# Side-chain preferences of a minibinder for a bacterial Aha1-like domain

The starting design is a minibinder of 83 residues in three helices. Its target is a bacterial Activator of Hsp90 ATPase homologue 1/2-like C-terminal domain-containing protein.

Target sequence: MTTLPAAAFDPALDLELKREVAVPPHLVWRAWTEPALLTQWFTPAPWRTTHCEIDLRPGGQFRTVMEGPNGEKNDSTGCFLFVVPETLLVFTDALGPGYRPLGSGFMTASIAIEPTATGTLYTARALHKDEAGRKQHEEMGFQQGWGTALDQLVALVRGM

Starting design: NFKIFFMAFGVSFLLEEFKQASDEDDEDAMKKLLRAVERLLEILEEEAEDLDEEEEEEYAQILDFMIRVLREIKKELKEKLKQ

Co-folded model of the target and the binder:
């Protein structure tokens, strides 16, 4: 085992959604890591993820294009920091591909996937640089938004 | 950055809550929703105030759309609540 211990949860800077979902861990992993799957669940109506690029390795590109109903677009890029298949995915928008510093970042996210007797214990954490960023993300509806995204992921996986 | 993505989830959640509260004519739900809409609108409007729209045109356009959606929901809620 070569995995370093995860950083401790900091309630002043971090937010967490933890839920048990009745789908297998390997399908949760596929939904996060296969562009053709990720585009189907990653954004809520009325927006859509219209493009996704995943170079699944530390420093590899994580890029999404979100499109609104009137053709509004946002192209977001970051990179993966840690990739342990079917177990842990960590990415950030503070660094671009190859760990190139970007002008501003909003968060680092970790997605932990643990098998259970009935499915998966899913833990999503968002890490922020300061308390103001955490507060803003919470007030934007972190629990509701990330919860909806997880519900969409589960629905996708069940229909497979 | 991915901040706009999370703003989109916030807006979408409030839009769905608005549709449900309106269909059910649930006054208590509409009052709570109005407060949430006003708070998210403040966040988005502050983000928009700091933009150089000529240099961040695509970001500004999607943010403007989100603000317009929230402003319409706010207007509809205030009309329904008549307070």
């Amino acid at each position: 085992m070569t995995t370093l211990p995860a950083a401790a949860f900091d309630p002043a800077l971090d937010l967490e959604l933890k839920r048990e979902v009745a789908v297998p861990p390997h399908l949760v992993w596929r939904a996060w890591t296969e562009p053709a799957l990720l585009t189907q669940w990653f954004t809520p109506a009325p927006w859509r993820t219209t493009h996704c690029e995943i170079d699944l390795r530390p420093g590899g590109q994580f890029r999404t294009v979100m499109e609104g109903p009137n053709g509004e677009k946002n192209d977001s890029t970051g990179c993966f920091l840690f990739v342990v298949p079917e177990t842990l995915l960590v990415f950030t928008d503070a660094l671009g591909p190859g760990y190139r510093p970007l002008g501003s970042g909003f968060m680092t996210a970790s997605i932990a996937i643990e098998p259970t007797a009935t499915g998966t214990l899913y833990t999503a954490r968002a890490l922020h640089k300061d308390e103001a960023g955490r507060k803003q993300h919470e007030e934007m509806g972190f629990q509701q938004g990330w919860g909806t995204a997880l519900d969409q992921l589960v629905a996708l996986v069940r229909g497979m | 950055n991915f901040k706009i993505f999370f703003m989109a989830f916030g807006v979408s959640f409030l839009l769905e809550e608005f549709k449900q509260a309106s269909d059910e004519d649930d006054e208590d739900a509409m009052k709570k929703l109005l407060r949430a809409v006003e708070r998210l609108l403040e966040i988005l409007e502050e983000e928009a105030e700091d933009l150089d729209e000529e240099e961040e045109e695509e970001y500004a356009q999607i943010l403007d759309f989100m603000i317009r959606v929230l402003r319409e929901i706010k207007k509809e809620l205030k009309e329904k609540l008549k307070q």

Helix 1 of the binder supplies most of the interface, running from target Ser76, Phe91 and Asp93 to the loop spanning Phe42 to Trp47. Helix 2 rests on target Gln136, Glu139 and Met140, while helix 3 covers target Trp47, Met66 and Glu72. All structures and binding effects described here are computed, not measured.

Mutations are always in the binder, and the partners they touch belong to the target. Each variant is built from, and compared with, the current lead, initially the starting design.

## 1. Lys3→Trp + Ile4→Phe + Met7→Trp

In helix 1, Lys3 lies on target Phe106 and hydrogen-bonds to Gln136, Ile4 touches target Met66 and Asn74, and Met7 meets Met140. Given these mutations, the variant is expected to fall far short of the current lead. It cannot be placed reliably on the target, perhaps because the aromatic rings crowd this face of the helix.

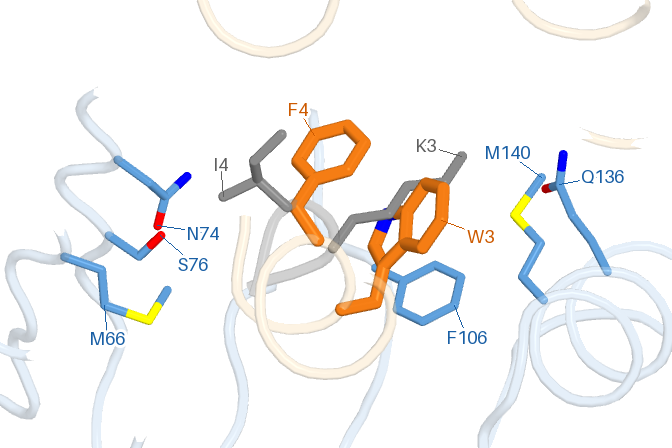
Lys3→Trp and Ile4→Phe near target Met66, Asn74, Phe106 and Gln136, with old side chains gray, new ones orange and target residues blue. The close-ups each come from a single predicted structure, whose polar contacts are dashed; the text follows the consensus of the predictions, so the two can differ.

## 2. Phe2→Leu + Phe6→Ser + Phe65→Val

Phe2 contacts target Phe62, Ser76, Phe91 and Asp93; Phe6 contacts Phe106, Met107, His137 and Trp146; and Phe65, in helix 3, covers Trp47, Pro69 and Glu72. The prediction is a better binder, which becomes the current lead. Leu2 sits against target Phe91, Asp93 and Met107, Ser6 hydrogen-bonds to His137, and Val65 keeps the old partners. Smaller side chains may let helix 1 settle more comfortably, although the individual contributions cannot be separated.

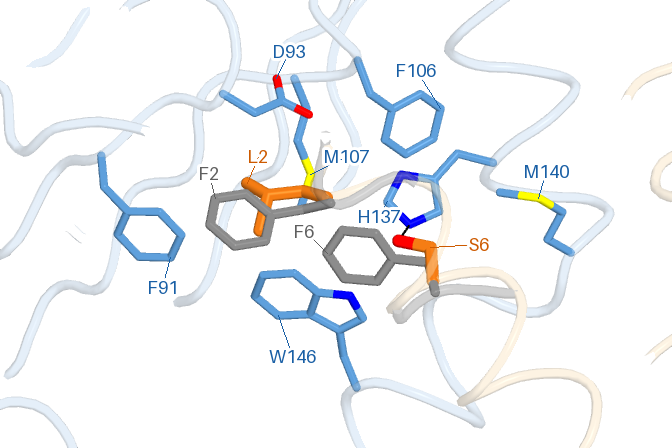
Phe2→Leu and Phe6→Ser beside target Phe91, Asp93, Met107 and His137.

## 3. Lys3→Leu + Phe5→Asn + Leu15→Tyr

Lys3 now touches target Met140 as well as Phe106 and Gln136, Phe5 lies against target Phe42, Thr64 and Met66, and Leu15 has no regular partner. The modelled result is a large loss in affinity. Leu3 drops the hydrogen bond to Gln136, Asn5 trades its packing for a hydrogen bond to Asn74, and Tyr15 reaches Ala45 and Pro46. Removing the hydrophobic side chain at position 5 is a plausible cost.

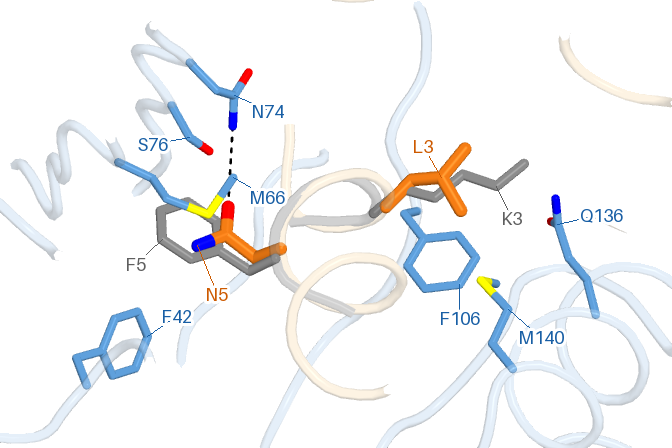
Phe5→Asn and Lys3→Leu with target Phe42, Met66, Asn74 and Phe106.

## 4. Met66→Leu + Glu76→Lys

In helix 3, binder Met66 rests on target Trp47, while Glu76 makes no lasting contact. With this pair, the variant is expected to bind less well than the current lead. Leu66 still meets Trp47, but binder Ala8 and Val11 lose it, and Ser12 loses its hydrogen bond to the target's Ala45 backbone. Since Lys76 also lacks a partner, altered packing around the tryptophan seems the likelier cause.

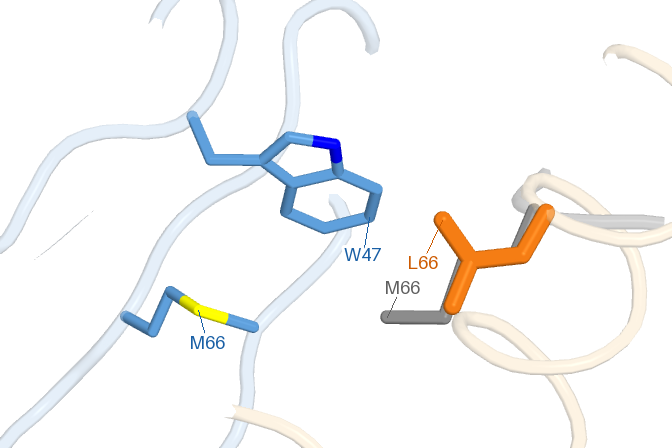
Binder Met66→Leu beside target Trp47 and Met66.

## 5. Phe9→Met + Ser12→His + Arg39→Tyr

Phe9 lies between the target's Phe42 to Pro44 stretch and Gly145, Trp146 and Ala149. Ser12 touches Pro44 and bonds to the Ala45 backbone, and Arg39, in helix 2, forms a salt bridge with Glu139. The model indicates a worse binder. Met9 stays on Pro44 and the target helix, and His12 preserves the serine's contacts, but Tyr39 disengages. The lost charge pair may be responsible.

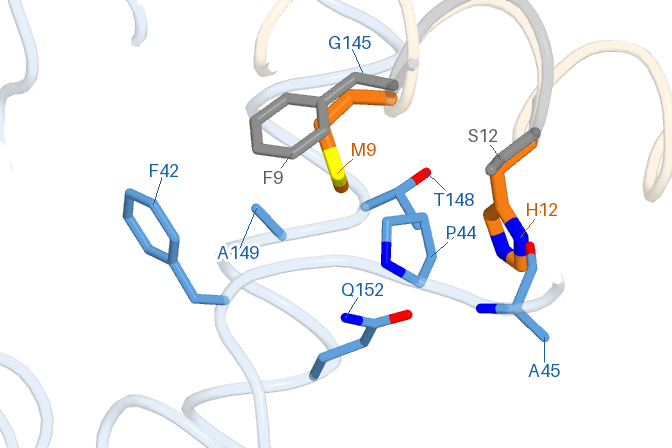
Phe9→Met and Ser12→His near target Pro44, Ala45, Gly145 and Ala149.

## 6. Ile4→Thr + Ala8→Glu + Phe13→Leu

Ile4 touches target Met66 and Asn74, Ala8 sits against target Trp47 and Met66, and Phe13 lies on Gln144. The computed effect is a steep drop in affinity. Thr4 and Glu8 both lose target Met66, while Leu13 retains Gln144. Although Glu8 hydrogen-bonds to Trp47, a carboxylate is probably costly to accommodate in so hydrophobic a spot.

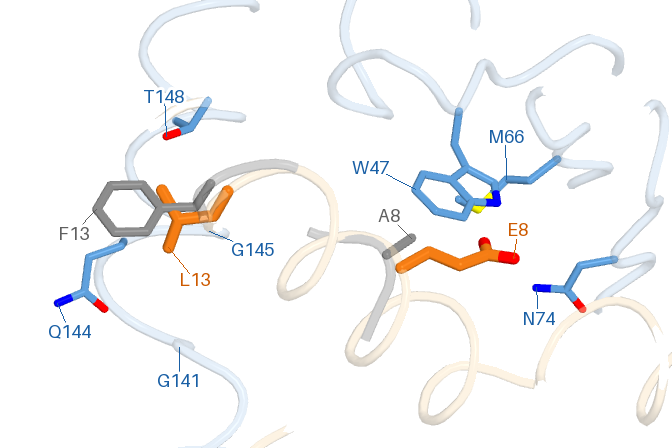
Ala8→Glu and Phe13→Leu with target Trp47, Met66 and Gln144.

## 7. Leu2→Asp + Ile62→Tyr

Leu2 contacts target Phe91, Asp93 and Met107, and Ile62, in helix 3, contacts target Trp47, Met66, Glu72 and Asn74. Given these changes, predicted binding falls well below that of the current lead. Tyr62 adds hydrogen bonds to the backbone of target Met66, Glu67, Gly68 and Glu72, but Asp2 loses Phe91 and brings a negative charge close to Asp93. Repulsion there may outweigh anything the tyrosine offers.

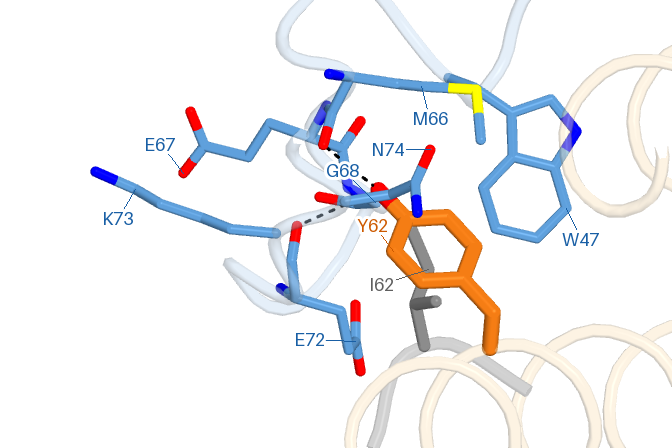
Ile62→Tyr among target Trp47, Met66, Glu67, Gly68 and Glu72.

## 8. Lys3→Ile + Ser12→Leu + Met66→Phe

Lys3 spans target Phe106, Met140 and Gln136, Ser12 engages Pro44 and Ala45, and binder Met66 lies on Trp47. The prediction is essentially no change in binding, so the current lead stays. Ile3 keeps Phe106 and Met140, Leu12 lies on Pro44 and Pro46, and Phe66 retains Trp47. The hydrogen bonds of Lys3 and Ser12 both disappear, suggesting that hydrophobic packing can compensate for them.

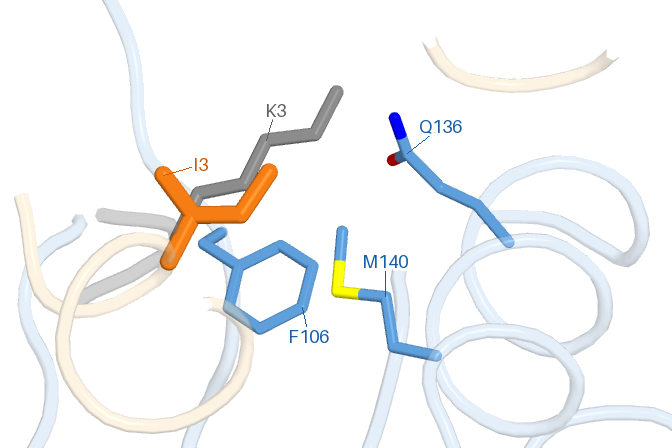
Lys3→Ile with target Phe106, Gln136 and Met140.

## 9. Leu2→Ala + Lys3→Glu

Near the start of helix 1, Leu2 and Lys3 together cover target Phe91, Asp93, Phe106, Met107, Gln136 and Met140. The modelled outcome is a severe loss in affinity. No dependable bound structure emerges. Alanine removes much of the hydrophobic anchor, and glutamate adds negative charge in the region of target Asp93, so either could contribute.

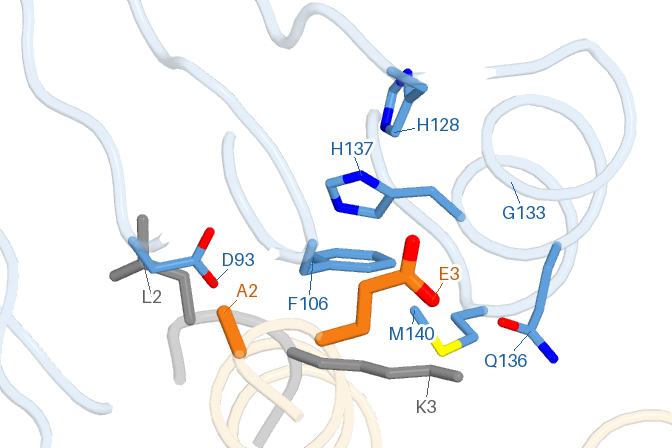
Leu2→Ala and Lys3→Glu laid onto the earlier design's pose, near target Asp93, Phe106 and Gln136.

## 10. Leu2→Ile + Leu15→Met + Glu58→Val

Leu2 sits by target Phe91, Asp93 and Met107, Leu15 is free, and Glu58, in helix 3, touches Lys73. This variant is expected to trail the current lead. Ile2 adds Thr92, Met15 reaches Pro46, and Val58 still meets Lys73, while binder Phe5 loses target Thr64 and Met66. Branching near the backbone at position 2 may shift helix 1, but the contacts give no clear explanation.

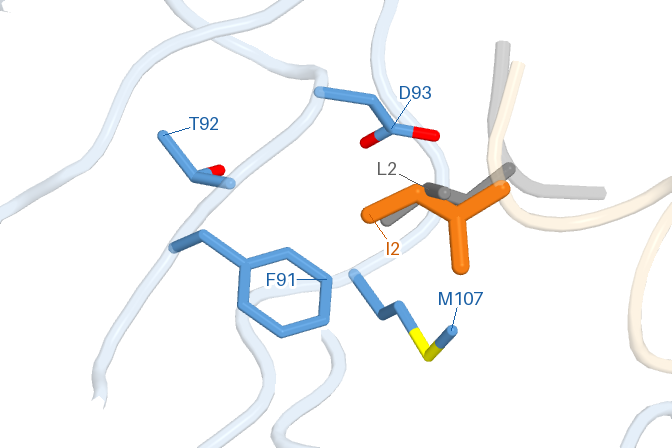
Leu2→Ile beside target Phe91, Thr92, Asp93 and Met107.

## 11. Asn1→Ser + Ser6→Tyr + Glu58→Asn

The backbone of Asn1 bonds to target Ser76, Ser6 hydrogen-bonds to His137, and Glu58 touches Lys73. The model points to a much worse binder. Ser1 adds a bond to Asp93, and Asn58 only grazes Lys73. Tyr6 takes up the partners of the original phenylalanine but loses the His137 hydrogen bond, and binder Leu2 parts from Met107. A ring at position 6 may crowd the site.

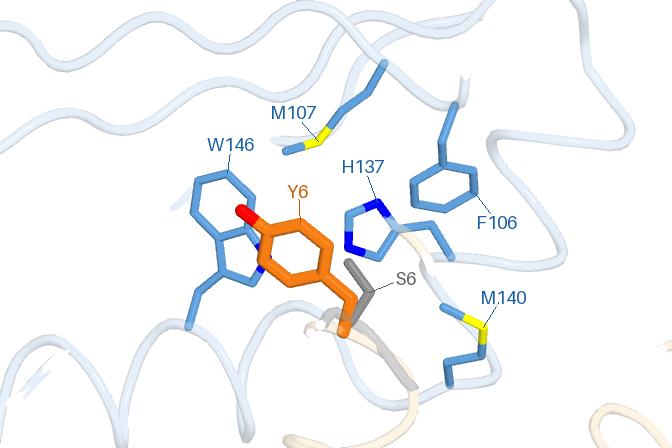
Ser6→Tyr among target Phe106, Met107, His137 and Trp146.

## 12. Asn1→Gly + Phe5→Leu + Met7→Ala

Asn1 bonds to target Ser76, Phe5 contacts target Phe42, Thr64 and Met66, and Met7 rests on Met140. Predicted affinity shows no real difference, and the current lead is retained. Gly1 and Ala7 make only glancing contact, while Leu5 lies against Phe42, Thr43 and Trp146. Position 5 therefore seems not to require a ring, and Met7 appears dispensable in this combination.

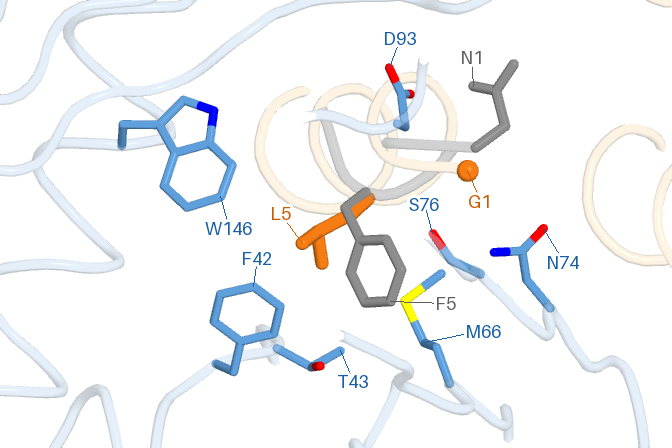
Phe5→Leu and Asn1→Gly near target Phe42, Thr43, Ser76 and Trp146.

## 13. Phe5→Tyr + Phe13→Tyr + Gln61→Asn

Phe5 touches target Phe42, Thr64 and Met66, Phe13 lies on Gln144, and Gln61, in helix 3, meets Glu72. Given these mutations, the variant is expected to surpass the current lead, and it takes over that role. Tyr5 contacts target Phe42, Met66 and Trp146 and hydrogen-bonds to Thr64, while Tyr13 and Asn61 keep the old partners. Adding a polar bond while preserving the ring at position 5 is a plausible source of the gain, though it is not tested alone.

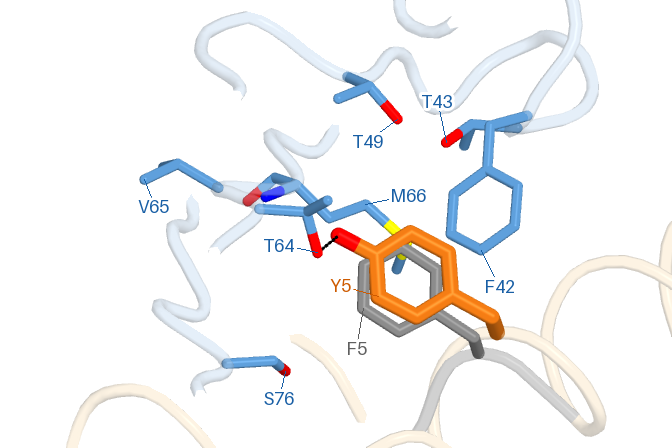
Phe5→Tyr with target Phe42, Thr64 and Met66.

## 14. Ser6→Asn + Ile62→Leu

Ser6 now hydrogen-bonds to target His137 and Trp146, and Ile62 touches target Trp47, Met66, Glu72 and Asn74. The computed binding is about unchanged, so neither mutation is kept. Asn6 preserves both bonds and reaches Phe106, while Leu62 exchanges Trp47 for Lys73. Both sites appear to tolerate chemically similar replacements.

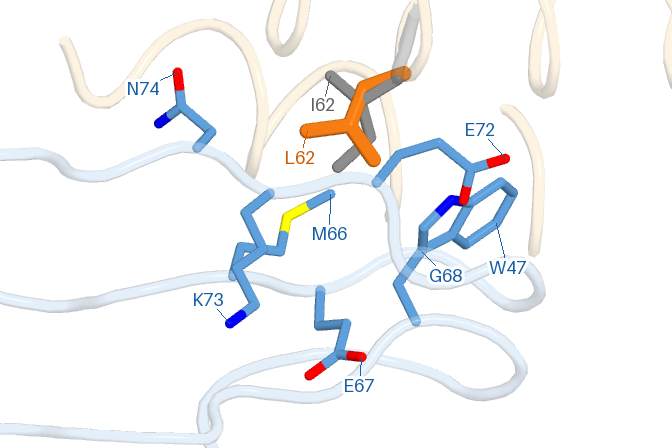
Ile62→Leu near target Trp47, Met66, Glu72 and Lys73.

## 15. Lys3→His + Ala8→Pro

Lys3 engages target Phe106, Met140 and Gln136, and Ala8 nestles against target Pro44, Trp47 and Met66. The prediction is a large loss in affinity. The variant finds no convincing position on the target. Proline cannot donate a backbone hydrogen bond and probably distorts helix 1, which leaves the effect of His3 uncertain.

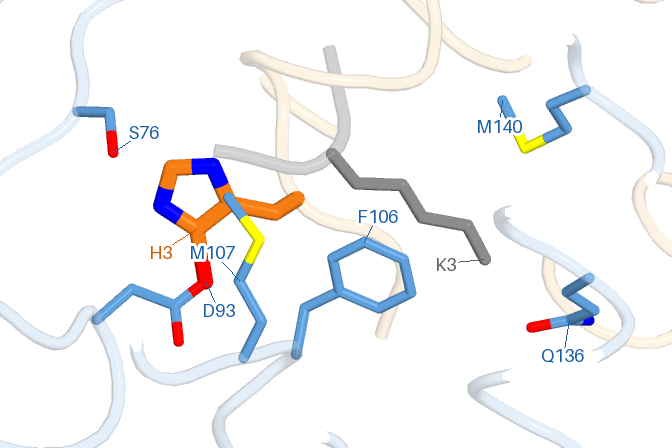
Lys3→His beside target Phe106, Gln136 and Met140.

## 16. Tyr5→Val + Val11→Met + Arg68→Asp

Tyr5 contacts target Phe42, Met66, Trp146 and Thr64, Val11 rests on Trp47, and Arg68, in helix 3, brushes Asn70 and Glu72. With these changes, the variant is expected to bind far more weakly than the current lead. Val5 loses Trp146 and the bond to Thr64, and neither Met11 nor Asp68 holds a partner. Valine may be too short for position 5, and reduced cover of Trp47 could add to the cost.

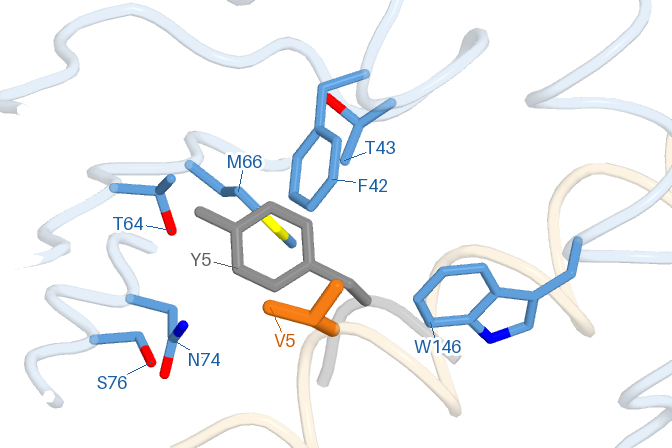
Tyr5→Val among target Phe42, Thr64, Met66 and Trp146.

## 17. Lys3→Ala + Leu40→Thr

Lys3 and Leu40, the latter in helix 2, both lie on target Met140, and Lys3 also engages Phe106 and Gln136. The modelled result is a far worse binder. Ala3 retains only Phe106, and Thr40 merely skims Glu139. Because the Gln136 bond is expendable in variant 8, uncovering Met140 is the more likely explanation.

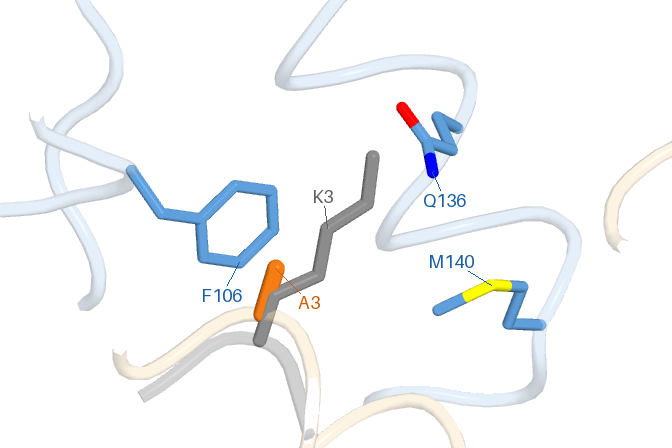
Lys3→Ala with target Phe106, Gln136 and Met140.

## 18. Phe9→Leu + Glu58→Gln

Phe9 extends from target Phe42, Thr43 and Pro44 to Gly145, Thr148, Ala149 and Gln152, while Glu58 now makes little contact with Lys73. The model indicates a gain in affinity, and the variant becomes the current lead. Leu9 sits more compactly against Pro44, Gly145 and Trp146, Gln58 remains peripheral, and binder Asn1 gains backbone bonds to Asn74 and Asp75. Leucine may fit between the target's loop and helix more easily, although a contribution from Gln58 cannot be excluded.

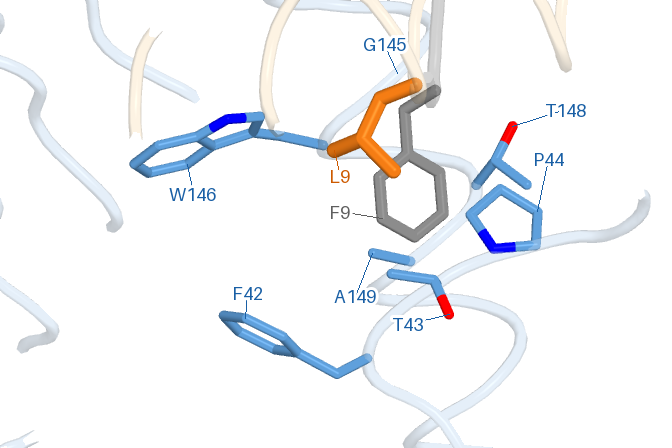
Phe9→Leu near target Pro44, Gly145 and Trp146.

## The resulting design

Variant 18 is the best design overall, combining its own mutations with those of variants 2 and 13. It is predicted to bind far better than the starting design, with a confidently modelled interface.

Final design: NLKIYSMALGVSYLLEEFKQASDEDDEDAMKKLLRAVERLLEILEEEAEDLDEEEEEQYANILDVMIRVLREIKKELKEKLKQ

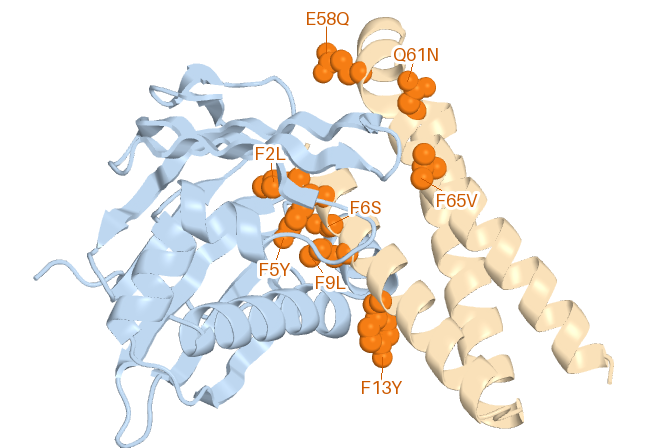
The whole final complex, with the target pale blue, the binder pale orange and side chains that differ from the start as orange spheres.

## What the target asks of a binder

Because mutations arrive in groups, preferences at single positions remain inferences. The predictions favor an intact helix 1 with moderately sized side chains: leucine at position 2 against target Phe91 and Met107, a small polar residue at 6 facing His137, alanine at 8 beside Trp47, and leucine at 9 between Pro44 and Trp146. Position 3 suits lysine or isoleucine reaching target Phe106 and Met140. Position 5 needs a substantial hydrophobic side chain against target Phe42, with tyrosine in the best design.

Around this core, the predictions favor hydrophobic cover of target Met140 by binder Leu40 and Ile43, and of target Trp47 by binder positions 11, 62, 65 and 66, along with the salt bridge from binder Arg39 to target Glu139. They disfavor acidic residues at positions 2, 3 and 8, proline within helix 1, an aromatic ring at 6, several large rings across 3, 4 and 7, and shortened side chains at 2, 3, 5 and 40.